Side-chain replacements in a minibinder against a DUF2384 domain-containing protein

The target was a DUF2384 domain-containing protein, with this sequence: MHFDTFTPAQRILRDAADARQTLAEQWLTAAQVSQRLGSHAPNGGRRLVSQLRRAGKLLGVYVTNPSPSYRYPTWQFLPSGQPVDHLAEILAVLREFGPFEHEPSGLRRSTYWGEVEWFLSPHAMLDGGTPSKMLASDPSRVLNAACVEFQGES

The starting binder was: SLASFLNGFAMKYAFERATEAMPESEKTAELKELYELVKEEFRKERESLERFKASGGDKNDRAA

Predicted complex (target, then binder):
């Protein structure tokens, strides 16, 4: 019988990191996003994706495994490959008014994991559904939910 | 929900389940440890991100 060397807190942190990695592995690389956007330029396509992310027009989360890069959640894209309507507006609300600025180091804000977590959480204004599941079919409703939650609008 | 495990809220749920059988004094000690571990992990991840940006990785999603 091995002596358990991890505290509950250490296990929680490890499990959270493993869960993030598992999610991120399901999401798109910059190259895959570039292909969905119809880019044929090998290097130019990745630069465009990075430009869109940095401009707040795509959501990408920072990951370190297998190497430092960004991963792009699939649910932000329409079947056409283009981002859903209002995505940039929703991201602006989350970035400007979201609770992520209360993080001790601001890491979730700078890596965009905070925004992703909002998209994956059940929301009362979405009848208990998640923003991620409703984003493609009703992006205006997702935007309104973000505004009401963080700006106090109704 | 799936999103709950990705933030402090997810860590709170996991913490509550992991410490469910503990006396309150032990829960308090574990909560303090979790807070310090989270602070250190955030510091490490911020440093990693800043190195990635300094290498130009942020501009094209690669170290190049």
């Amino acid at each position: 019988m091995h002596f358990d060397t991890f505290t509950p807190a250490q296990r929680i942190l490890r499990d959270a990191a493993d869960a993030r990695q598992t999610l991120a592995e399901q999401w798109l690389t910059a190259a895959q996003v570039s292909q969905r956007l119809g880019s044929h330029a090998p290097n130019g396509g990745r630069r465009l994706v990075s430009q869109l992310r940095r401009a707040g027009k795509l959501l990408g989360v920072y990951v370190t495994n297998p190497s430092p890069s960004y991963r792009y959640p699939t649910w932000q894209f329409l079947p056409s490959g283009q981002p859903v309507d209002h995505l940039a507006e929703i991201l602006a609300v989350l970035r400007e008014f979201g609770p992520f600025e209360h993080e001790p180091s601001g890491l979730r804000r700078s890596t965009y994991w905070g925004e992703v977590e909002w998209f994956l959480s059940p929301h009362a204004m979405l009848d208990g559904g998640t923003p991620s599941k409703m984003l493609a079919s009703d992006p205006s409703r997702v935007l309104n939910a973000a505004c009401v939650e963080f700006q106090g609008e109704s | 929900s799936l999103a709950s495990f990705l933030n402090g809220f997810a860590m709170k749920y996991a913490f509550e389940r992991a410490t469910e059988a503990m006396p309150e004094s032990e829960k308090t000690a574990e909560l303090k440890e979790l807070y310090e571990l989270v602070k250190e992990e955030f510091r490490k991840e911020r440093e990693s991100l800043e190195r990635f940006k300094a290498s130009g990785g942020d501009k094209n999603d690669r170290a190049a």

All structures and outcomes here came from computational assessment of the interface, and none was measured in the laboratory.

Round 1 gave the binder arginine in place of Asn7 and leucine in place of Val38, and predicted binding was essentially unchanged. Arg7, in the N-terminal loop, formed a salt bridge with target Glu103, while position 38 in the second helix only grazed target Leu13 with either side chain. The starting design remained the running best.

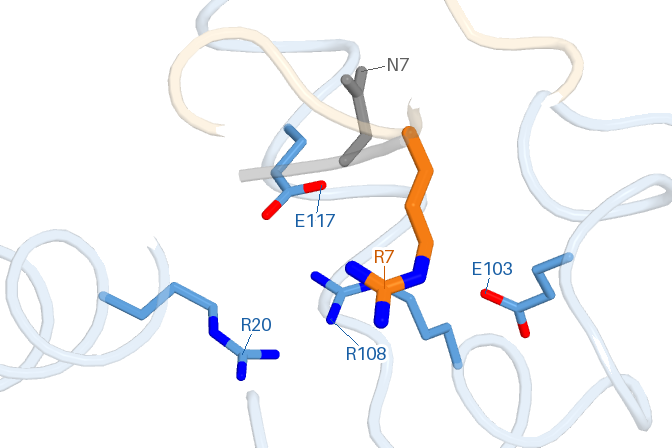
Arginine in place of Asn7 near target Glu103, Arg108 and Glu117, with the old side chain gray, the new one orange and target residues blue. These views use one predicted model apiece and draw its polar contacts as dashes; the text goes by what most predictions agree on, which may be fewer bonds.

In round 2, glutamate in place of Leu6 and tryptophan in place of Arg62 were predicted to be tolerated. The pose shifted, Glu6 paired with target Arg20, and the binder's tail shed a positive charge near target Arg46. These sensible electrostatics brought no net benefit, and neither replacement was kept.

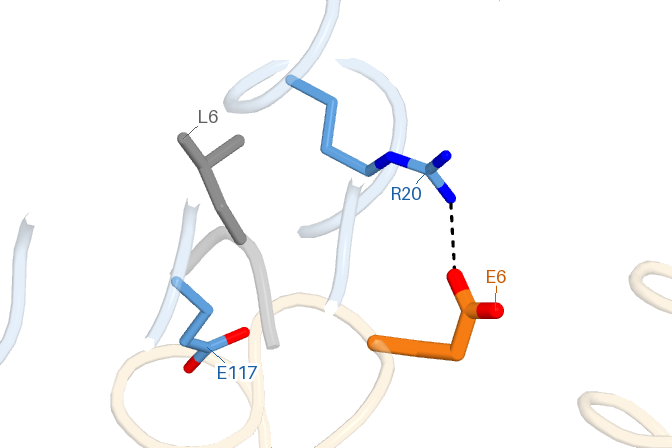
Glutamate in place of Leu6 near target Arg20 and Glu117, with the old binder overlaid on the new pose.

Round 3 tried proline in place of Ser1 and aspartate in place of Asn60, leaving the modelled interface about level. Position 1 had no lasting contact either way, and position 60 stayed at the fringe of target Arg46, Arg47 and Ser50. The running best stood.

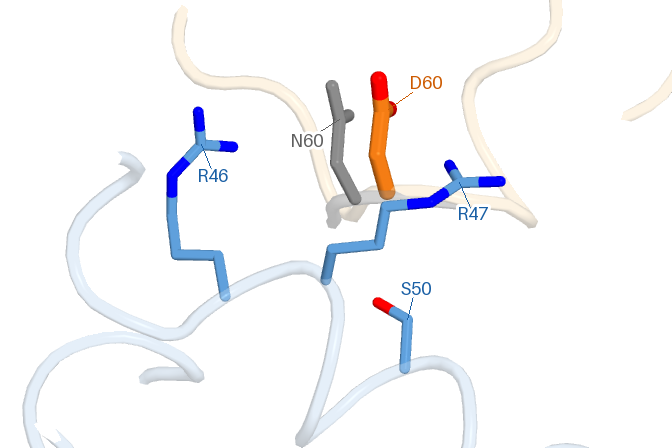
Aspartate in place of Asn60, beside target Arg46, Arg47 and Ser50.

With lysine in place of Phe9 and leucine in place of Glu30, round 4 was predicted to strengthen binding. In the first helix, Lys9 made a backbone hydrogen bond to target Glu117, where phenylalanine had lacked a stable partner. In the second, Glu30 had rested against target Pro8, whereas leucine also covered Ala9 and Ile12, a nonpolar patch that plausibly suited it better than a carboxylate. The pose shifted, and binder Ala10 met target Ala16. The credit could not be divided, and both replacements entered the running best.

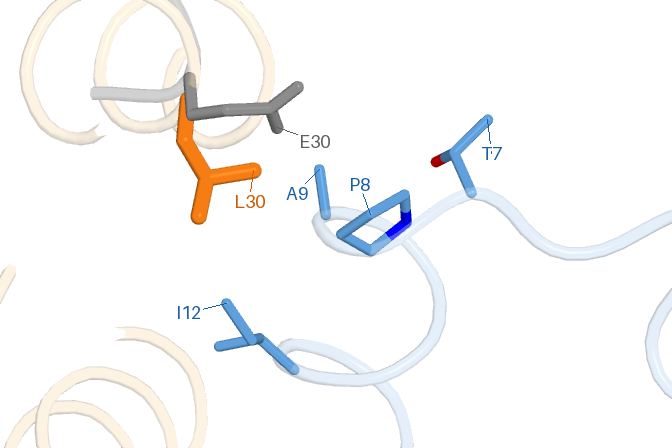
Leucine in place of Glu30, with target Thr7, Pro8, Ala9 and Ile12.

Round 5 combined arginine in place of Asn7 with phenylalanine in place of Arg46, for no clear change in expected affinity. Position 7 gave up a hydrogen bond to target His102, Phe46 settled against target Arg109, and binder Phe42 left target Leu107. These exchanges may have cancelled, and the pair was dropped.

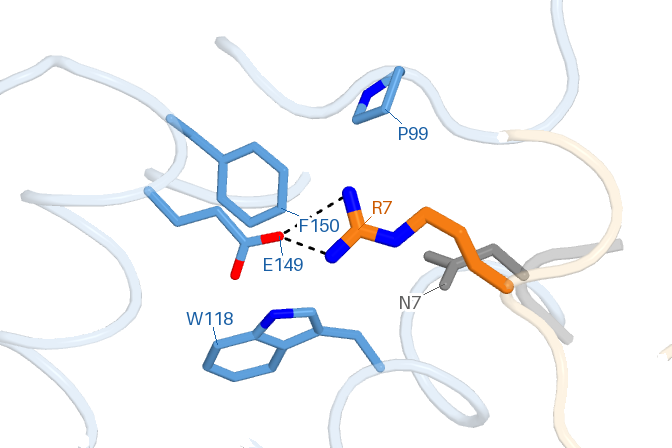
Arginine in place of Asn7, with target Pro99 and Trp118 and the old binder overlaid on the new pose.

In round 6, valine in place of Ala18 and glycine in place of Arg62 produced a predicted gain. Alanine in the first helix had reached only target Ile12, but valine spanned Ile12 and Pro8, probably burying more of that nonpolar patch. Position 62 skimmed target Pro68 before and after, and binder Phe42 gained contact with target Pro104. Valine offered the readier explanation, though it was not tested alone. Both replacements were carried forward.

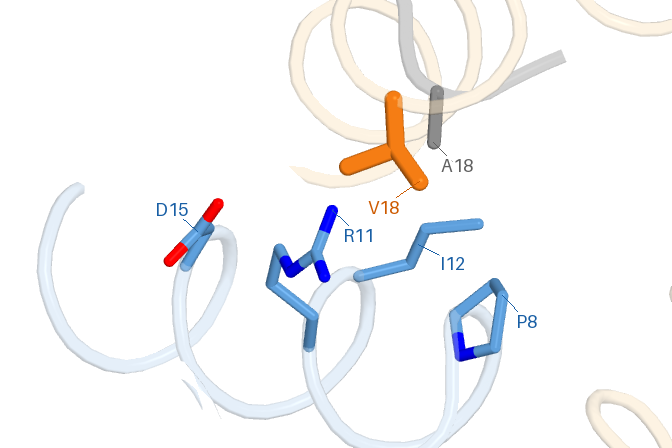
Valine in place of Ala18, with target Pro8, Arg11, Ile12 and Asp15.

Aspartate in place of Arg43 and asparagine in place of Arg46, in round 7, were predicted to be tolerated. Position 43 stayed clear of the target and position 46 remained marginal, suggesting that neither charge mattered much here. Binder Glu41 and Phe42 lost contact with target Leu13 and Pro104, respectively. Nothing was retained.

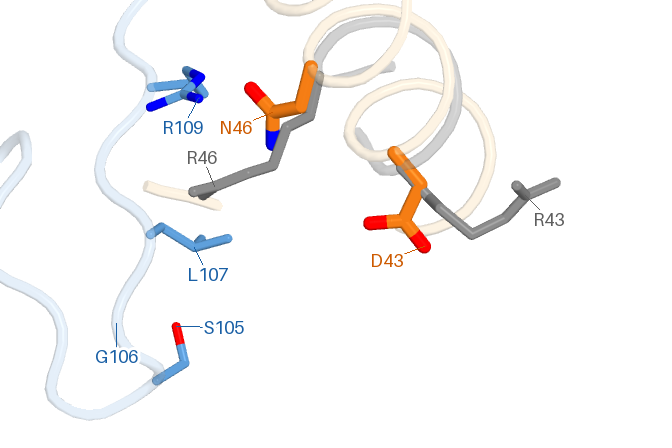
Asparagine in place of Arg46 and aspartate in place of Arg43, with target Leu107 and Arg109.

Round 8 put histidine in place of Gly8 and leucine in place of Glu41, and the modelled interface deteriorated. His8 gained a hydrogen bond to target Arg20, and although position 41 drew back from target Leu13, binder Met11, Leu34 and Leu37 closed in on it. The contacts did not explain the loss, and the variant was set aside.

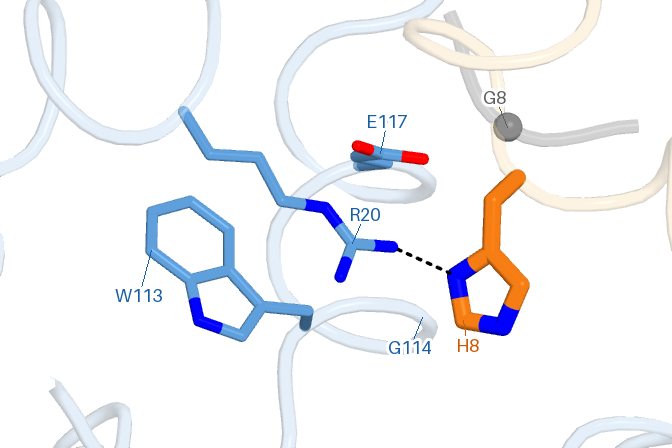
Histidine in place of Gly8, near target Arg20, Trp113 and Glu117.

In round 9, phenylalanine in place of Lys9 and asparagine in place of Ala14 were expected to reduce affinity. The ring touched more of the target, including Ala19, Arg20 and Leu23, but the backbone hydrogen bond to Glu117 disappeared. Asn14 still lay against target Ile12, while binder Val18 lost target Pro8 and binder Leu30 lost Ile12. Either the missing bond or a larger, polar residue crowding the patch could have been responsible. Lys9 and Ala14 stayed.

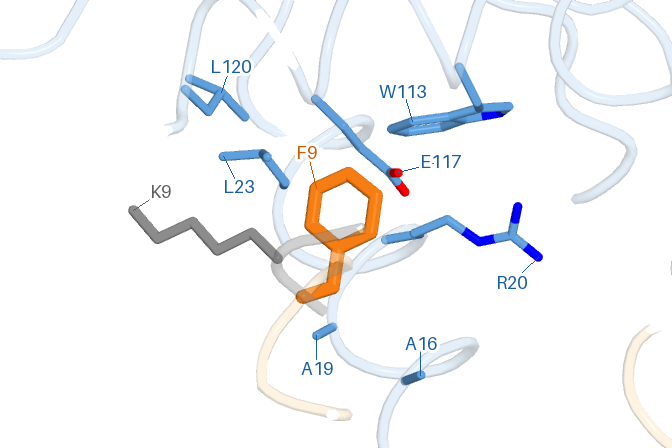
Phenylalanine in place of Lys9, with target Ala19, Arg20, Leu23, Glu117 and Leu120.

Round 10 introduced leucine in place of both Lys9 and Arg46, with neither a predicted gain nor a loss. Leu9 preserved the backbone bond to target Glu117 and the contact with Leu120, which suggested that lysine's charge was dispensable. Leu46 merely brushed target Ser110. The running best was unchanged.

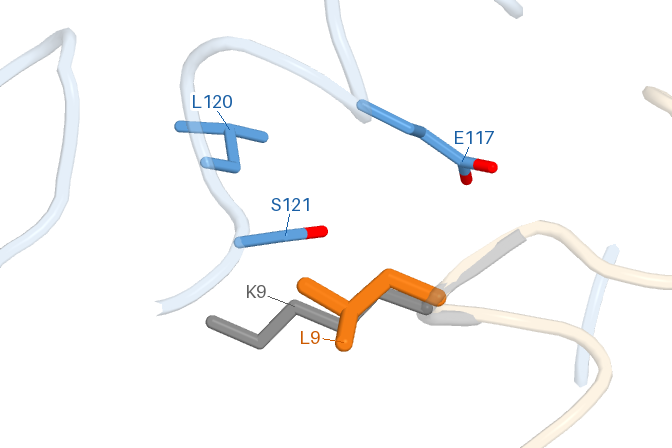
Leucine in place of Lys9, beside target Glu117, Leu120 and Ser121.

Glutamine in place of Met11 and isoleucine in place of Val18 followed in round 11 and were predicted to be tolerated. Gln11 lay against target Ala16 as methionine had. Ile18 held target Pro8 and Ile12 and also reached Arg11, so the site appeared to accept a slightly larger branched side chain. Neither was adopted.

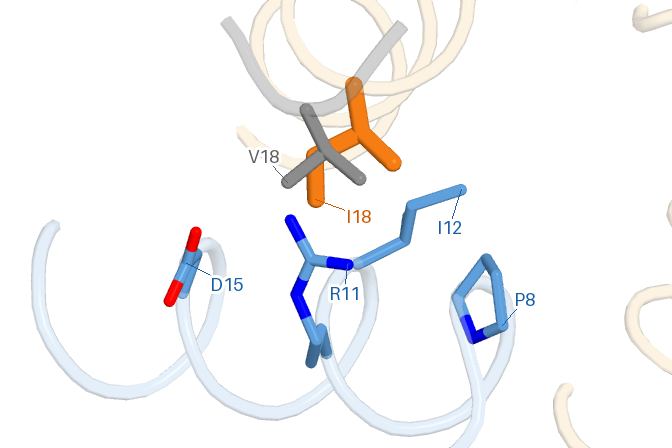
Isoleucine in place of Val18, with target Pro8, Arg11 and Ile12.

Round 12, with tryptophan in place of Met22 and aspartate in place of Asn60, brought a predicted loss. Trp22, in the loop between the helices, kept contact with target Pro8, and Asp60 moved against target Arg47, but binder Glu33 lost its hydrogen bond to target Thr7. Since Asp60 had been tolerated in round 3, the bulky indole was the likelier cause. Both were discarded.

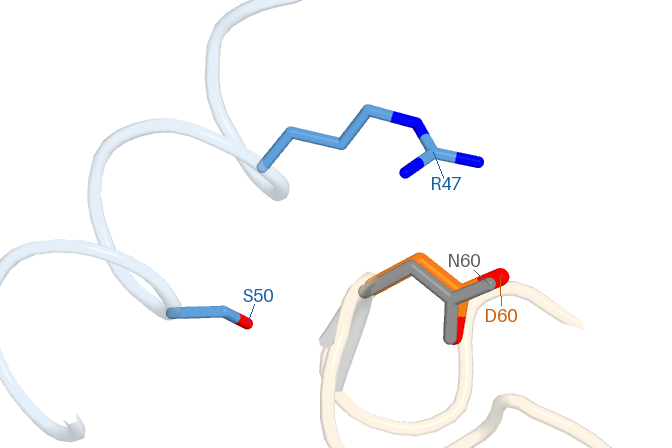
Aspartate in place of Asn60, near target Arg47 and Ser50.

In round 13, proline in place of Ala10 and aspartate in place of Met11 were predicted to be damaging. Asp11 gained a salt bridge with target Arg20, but position 10 traded target Ala16 for Glu117, and binder Lys9 lost its backbone bond to that glutamate. Proline lacks an amide hydrogen and may have distorted the start of the helix. The running best stood.

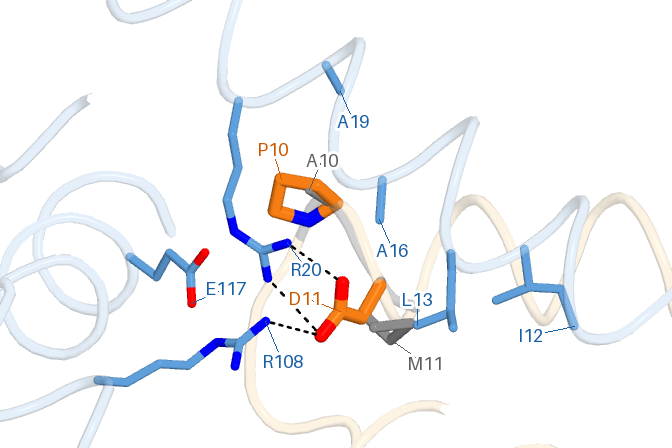
Aspartate in place of Met11 and proline in place of Ala10, with target Ala16, Arg20 and Glu117.

Round 14 placed aspartate in place of Glu45 and serine in place of Leu49, a pair predicted to weaken binding. Leu49, in the second helix, had lain across target Tyr62 and Ser110, whereas serine reached only Tyr62. Position 45 was peripheral with either acid, so reduced nonpolar coverage at position 49 seemed the better explanation. The pair was not kept.

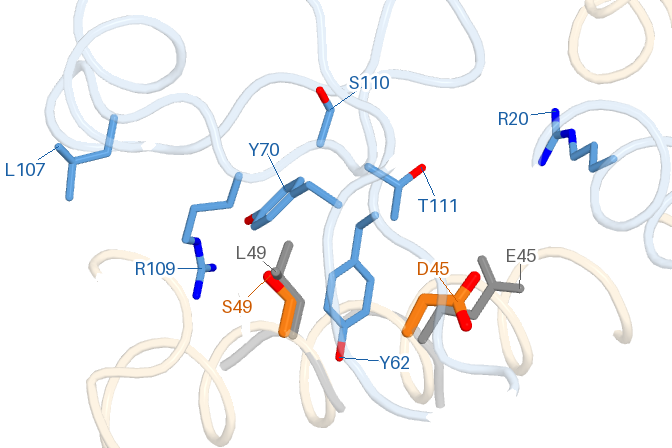
Serine in place of Leu49 and aspartate in place of Glu45, with target Tyr62, Ser110 and Thr111.

With arginine in place of Phe42 and lysine in place of Asn60, round 15 left expected affinity about the same. Position 42 let go of target Pro104, suggesting that the ring contributed little, and Lys60 stayed peripheral. Binder Lys59 approached the like charge of target Arg54, and binder Leu49 lost target Ser110. Neither replacement went forward.

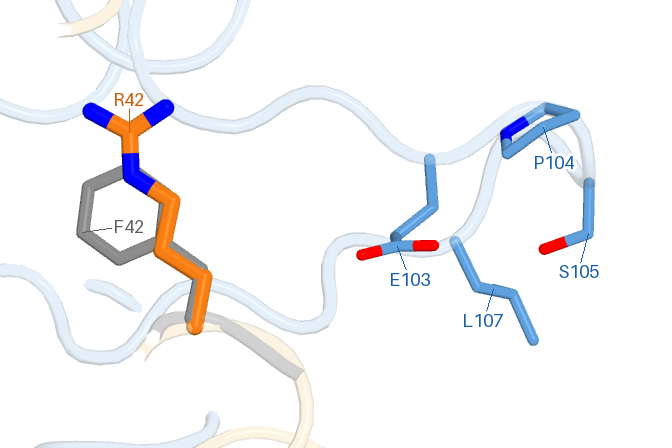
Arginine in place of Phe42, near target Glu103, Pro104 and Leu107.

In round 16, phenylalanine in place of Asp61 and glutamine in place of Ala63 were predicted to be tolerated. Asp61 had hydrogen-bonded to target Ser50, Tyr70 and Tyr72, and Ala63 had touched target Arg46, yet neither new residue held a lasting contact. The tail may have compensated, as binder Asp58 gained a backbone bond to target Ser50 and binder Asn60 met target Arg46. The running best was unchanged.

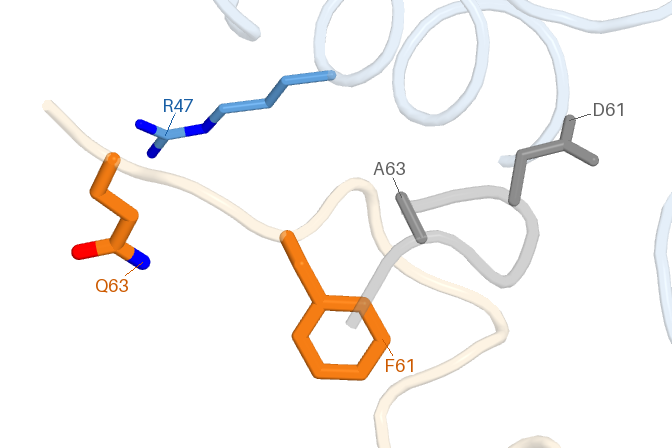
Phenylalanine in place of Asp61 and glutamine in place of Ala63, with target Arg47 and the old binder overlaid on the new pose.

Round 17 tried tyrosine in place of Val18 and histidine in place of Glu33, and the modelled interface deteriorated. Tyr18 touched target Arg11 and Ile12 but no longer Pro8, perhaps because the ring was too large for valine's niche. His33 lay against target Thr7 and Ala9 without glutamate's hydrogen bond to Thr7. Either could have mattered, and both were dropped.

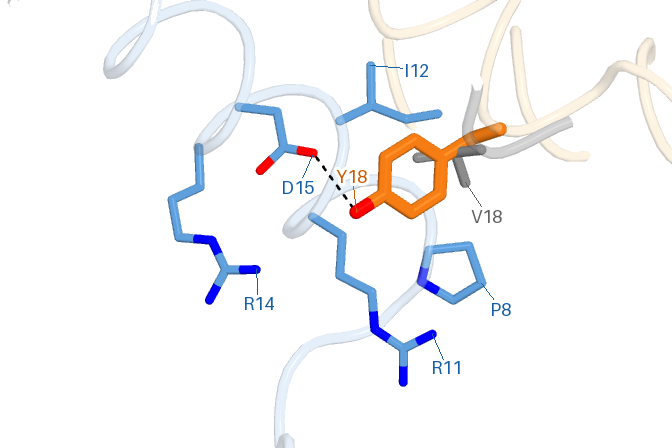
Tyrosine in place of Val18, with target Pro8, Arg11 and Ile12.

Glutamate in place of Tyr13 and lysine in place of Phe42, in round 18, were predicted to be advantageous. Position 13 had no lasting target contact before or after, and position 42 gave up target Pro104, so the contacts did not account for the gain. Arginine at position 42 had brought no benefit in round 15, which cautioned against crediting positive charge alone. Both replacements joined the running best.

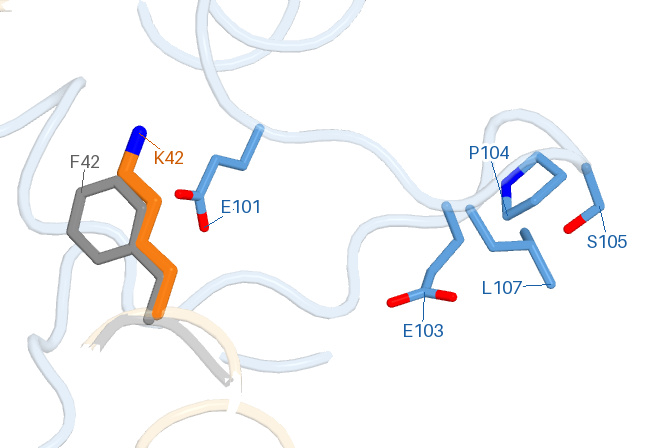
Lysine in place of Phe42, with target Glu101, Glu103 and Pro104.

Round 19 put glutamine in place of Lys9 and leucine in place of Ala10, and predicted binding held steady. Both positions kept their backbone bonds to target Glu117. Gln9 added a hydrogen bond to target Ser121 and Leu10 reached target Ala19 and Leu23, but binder Ala14 lost target Asp15 and Ala16, possibly offsetting those additions. Neither was retained.

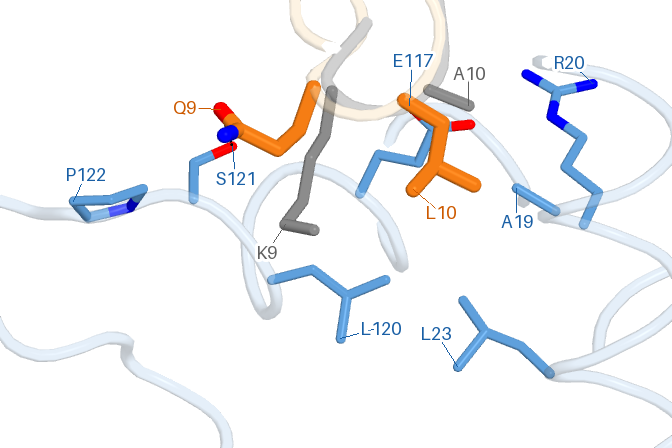
Leucine in place of Ala10 and glutamine in place of Lys9, with target Ala19, Leu23, Glu117 and Ser121.

The overall best was the design from round 18, carrying Lys9, Glu13, Val18, Leu30, Lys42 and Gly62. It showed a large predicted gain over the start, and its interface was modelled with confidence.

Its sequence was: SLASFLNGKAMKEAFERVTEAMPESEKTALLKELYELVKEEKRKERESLERFKASGGDKNDGAA

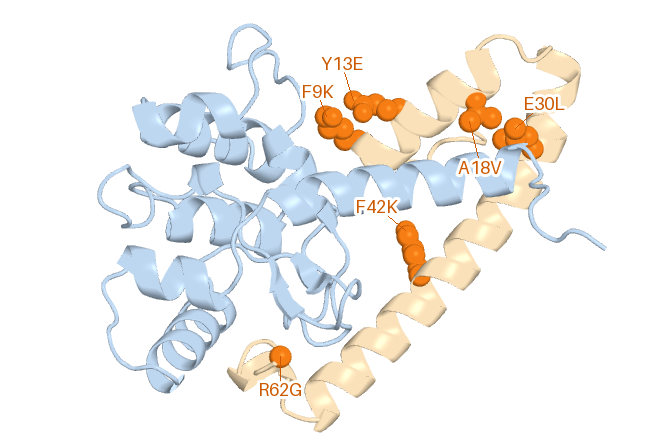
The final complex, with the target pale blue, the binder pale orange and side chains that differ from the start as orange spheres.

Taken together, the predictions favored moderately sized nonpolar side chains around target Pro8, Ala9 and Ile12: valine or isoleucine at binder position 18 and leucine at 30, alongside Ala14, Phe15, Met22, Leu34 and Leu37. They also favored keeping the hydrogen bond from binder Glu33 to target Thr7, and the backbone bond from position 9 to target Glu117, which lysine, leucine and glutamine all supported. Farther along, binder Leu49 and Phe52 covered target Tyr62, and binder Asp58 paired with target Arg53 and Arg54, although Phe52 and Asp58 were never varied. The tail from position 60 to 63 appeared forgiving.

The predictions argued against phenylalanine at binder position 9, proline at 10, asparagine at 14, large aromatics at 18 or 22, histidine at 33, serine at 49, and histidine at 8 combined with leucine at 41, though every warning rested on paired replacements. New salt bridges did not reliably help, and the models instead favored a close nonpolar fit that left the hydrogen bonds to target Thr7 and Glu117 intact.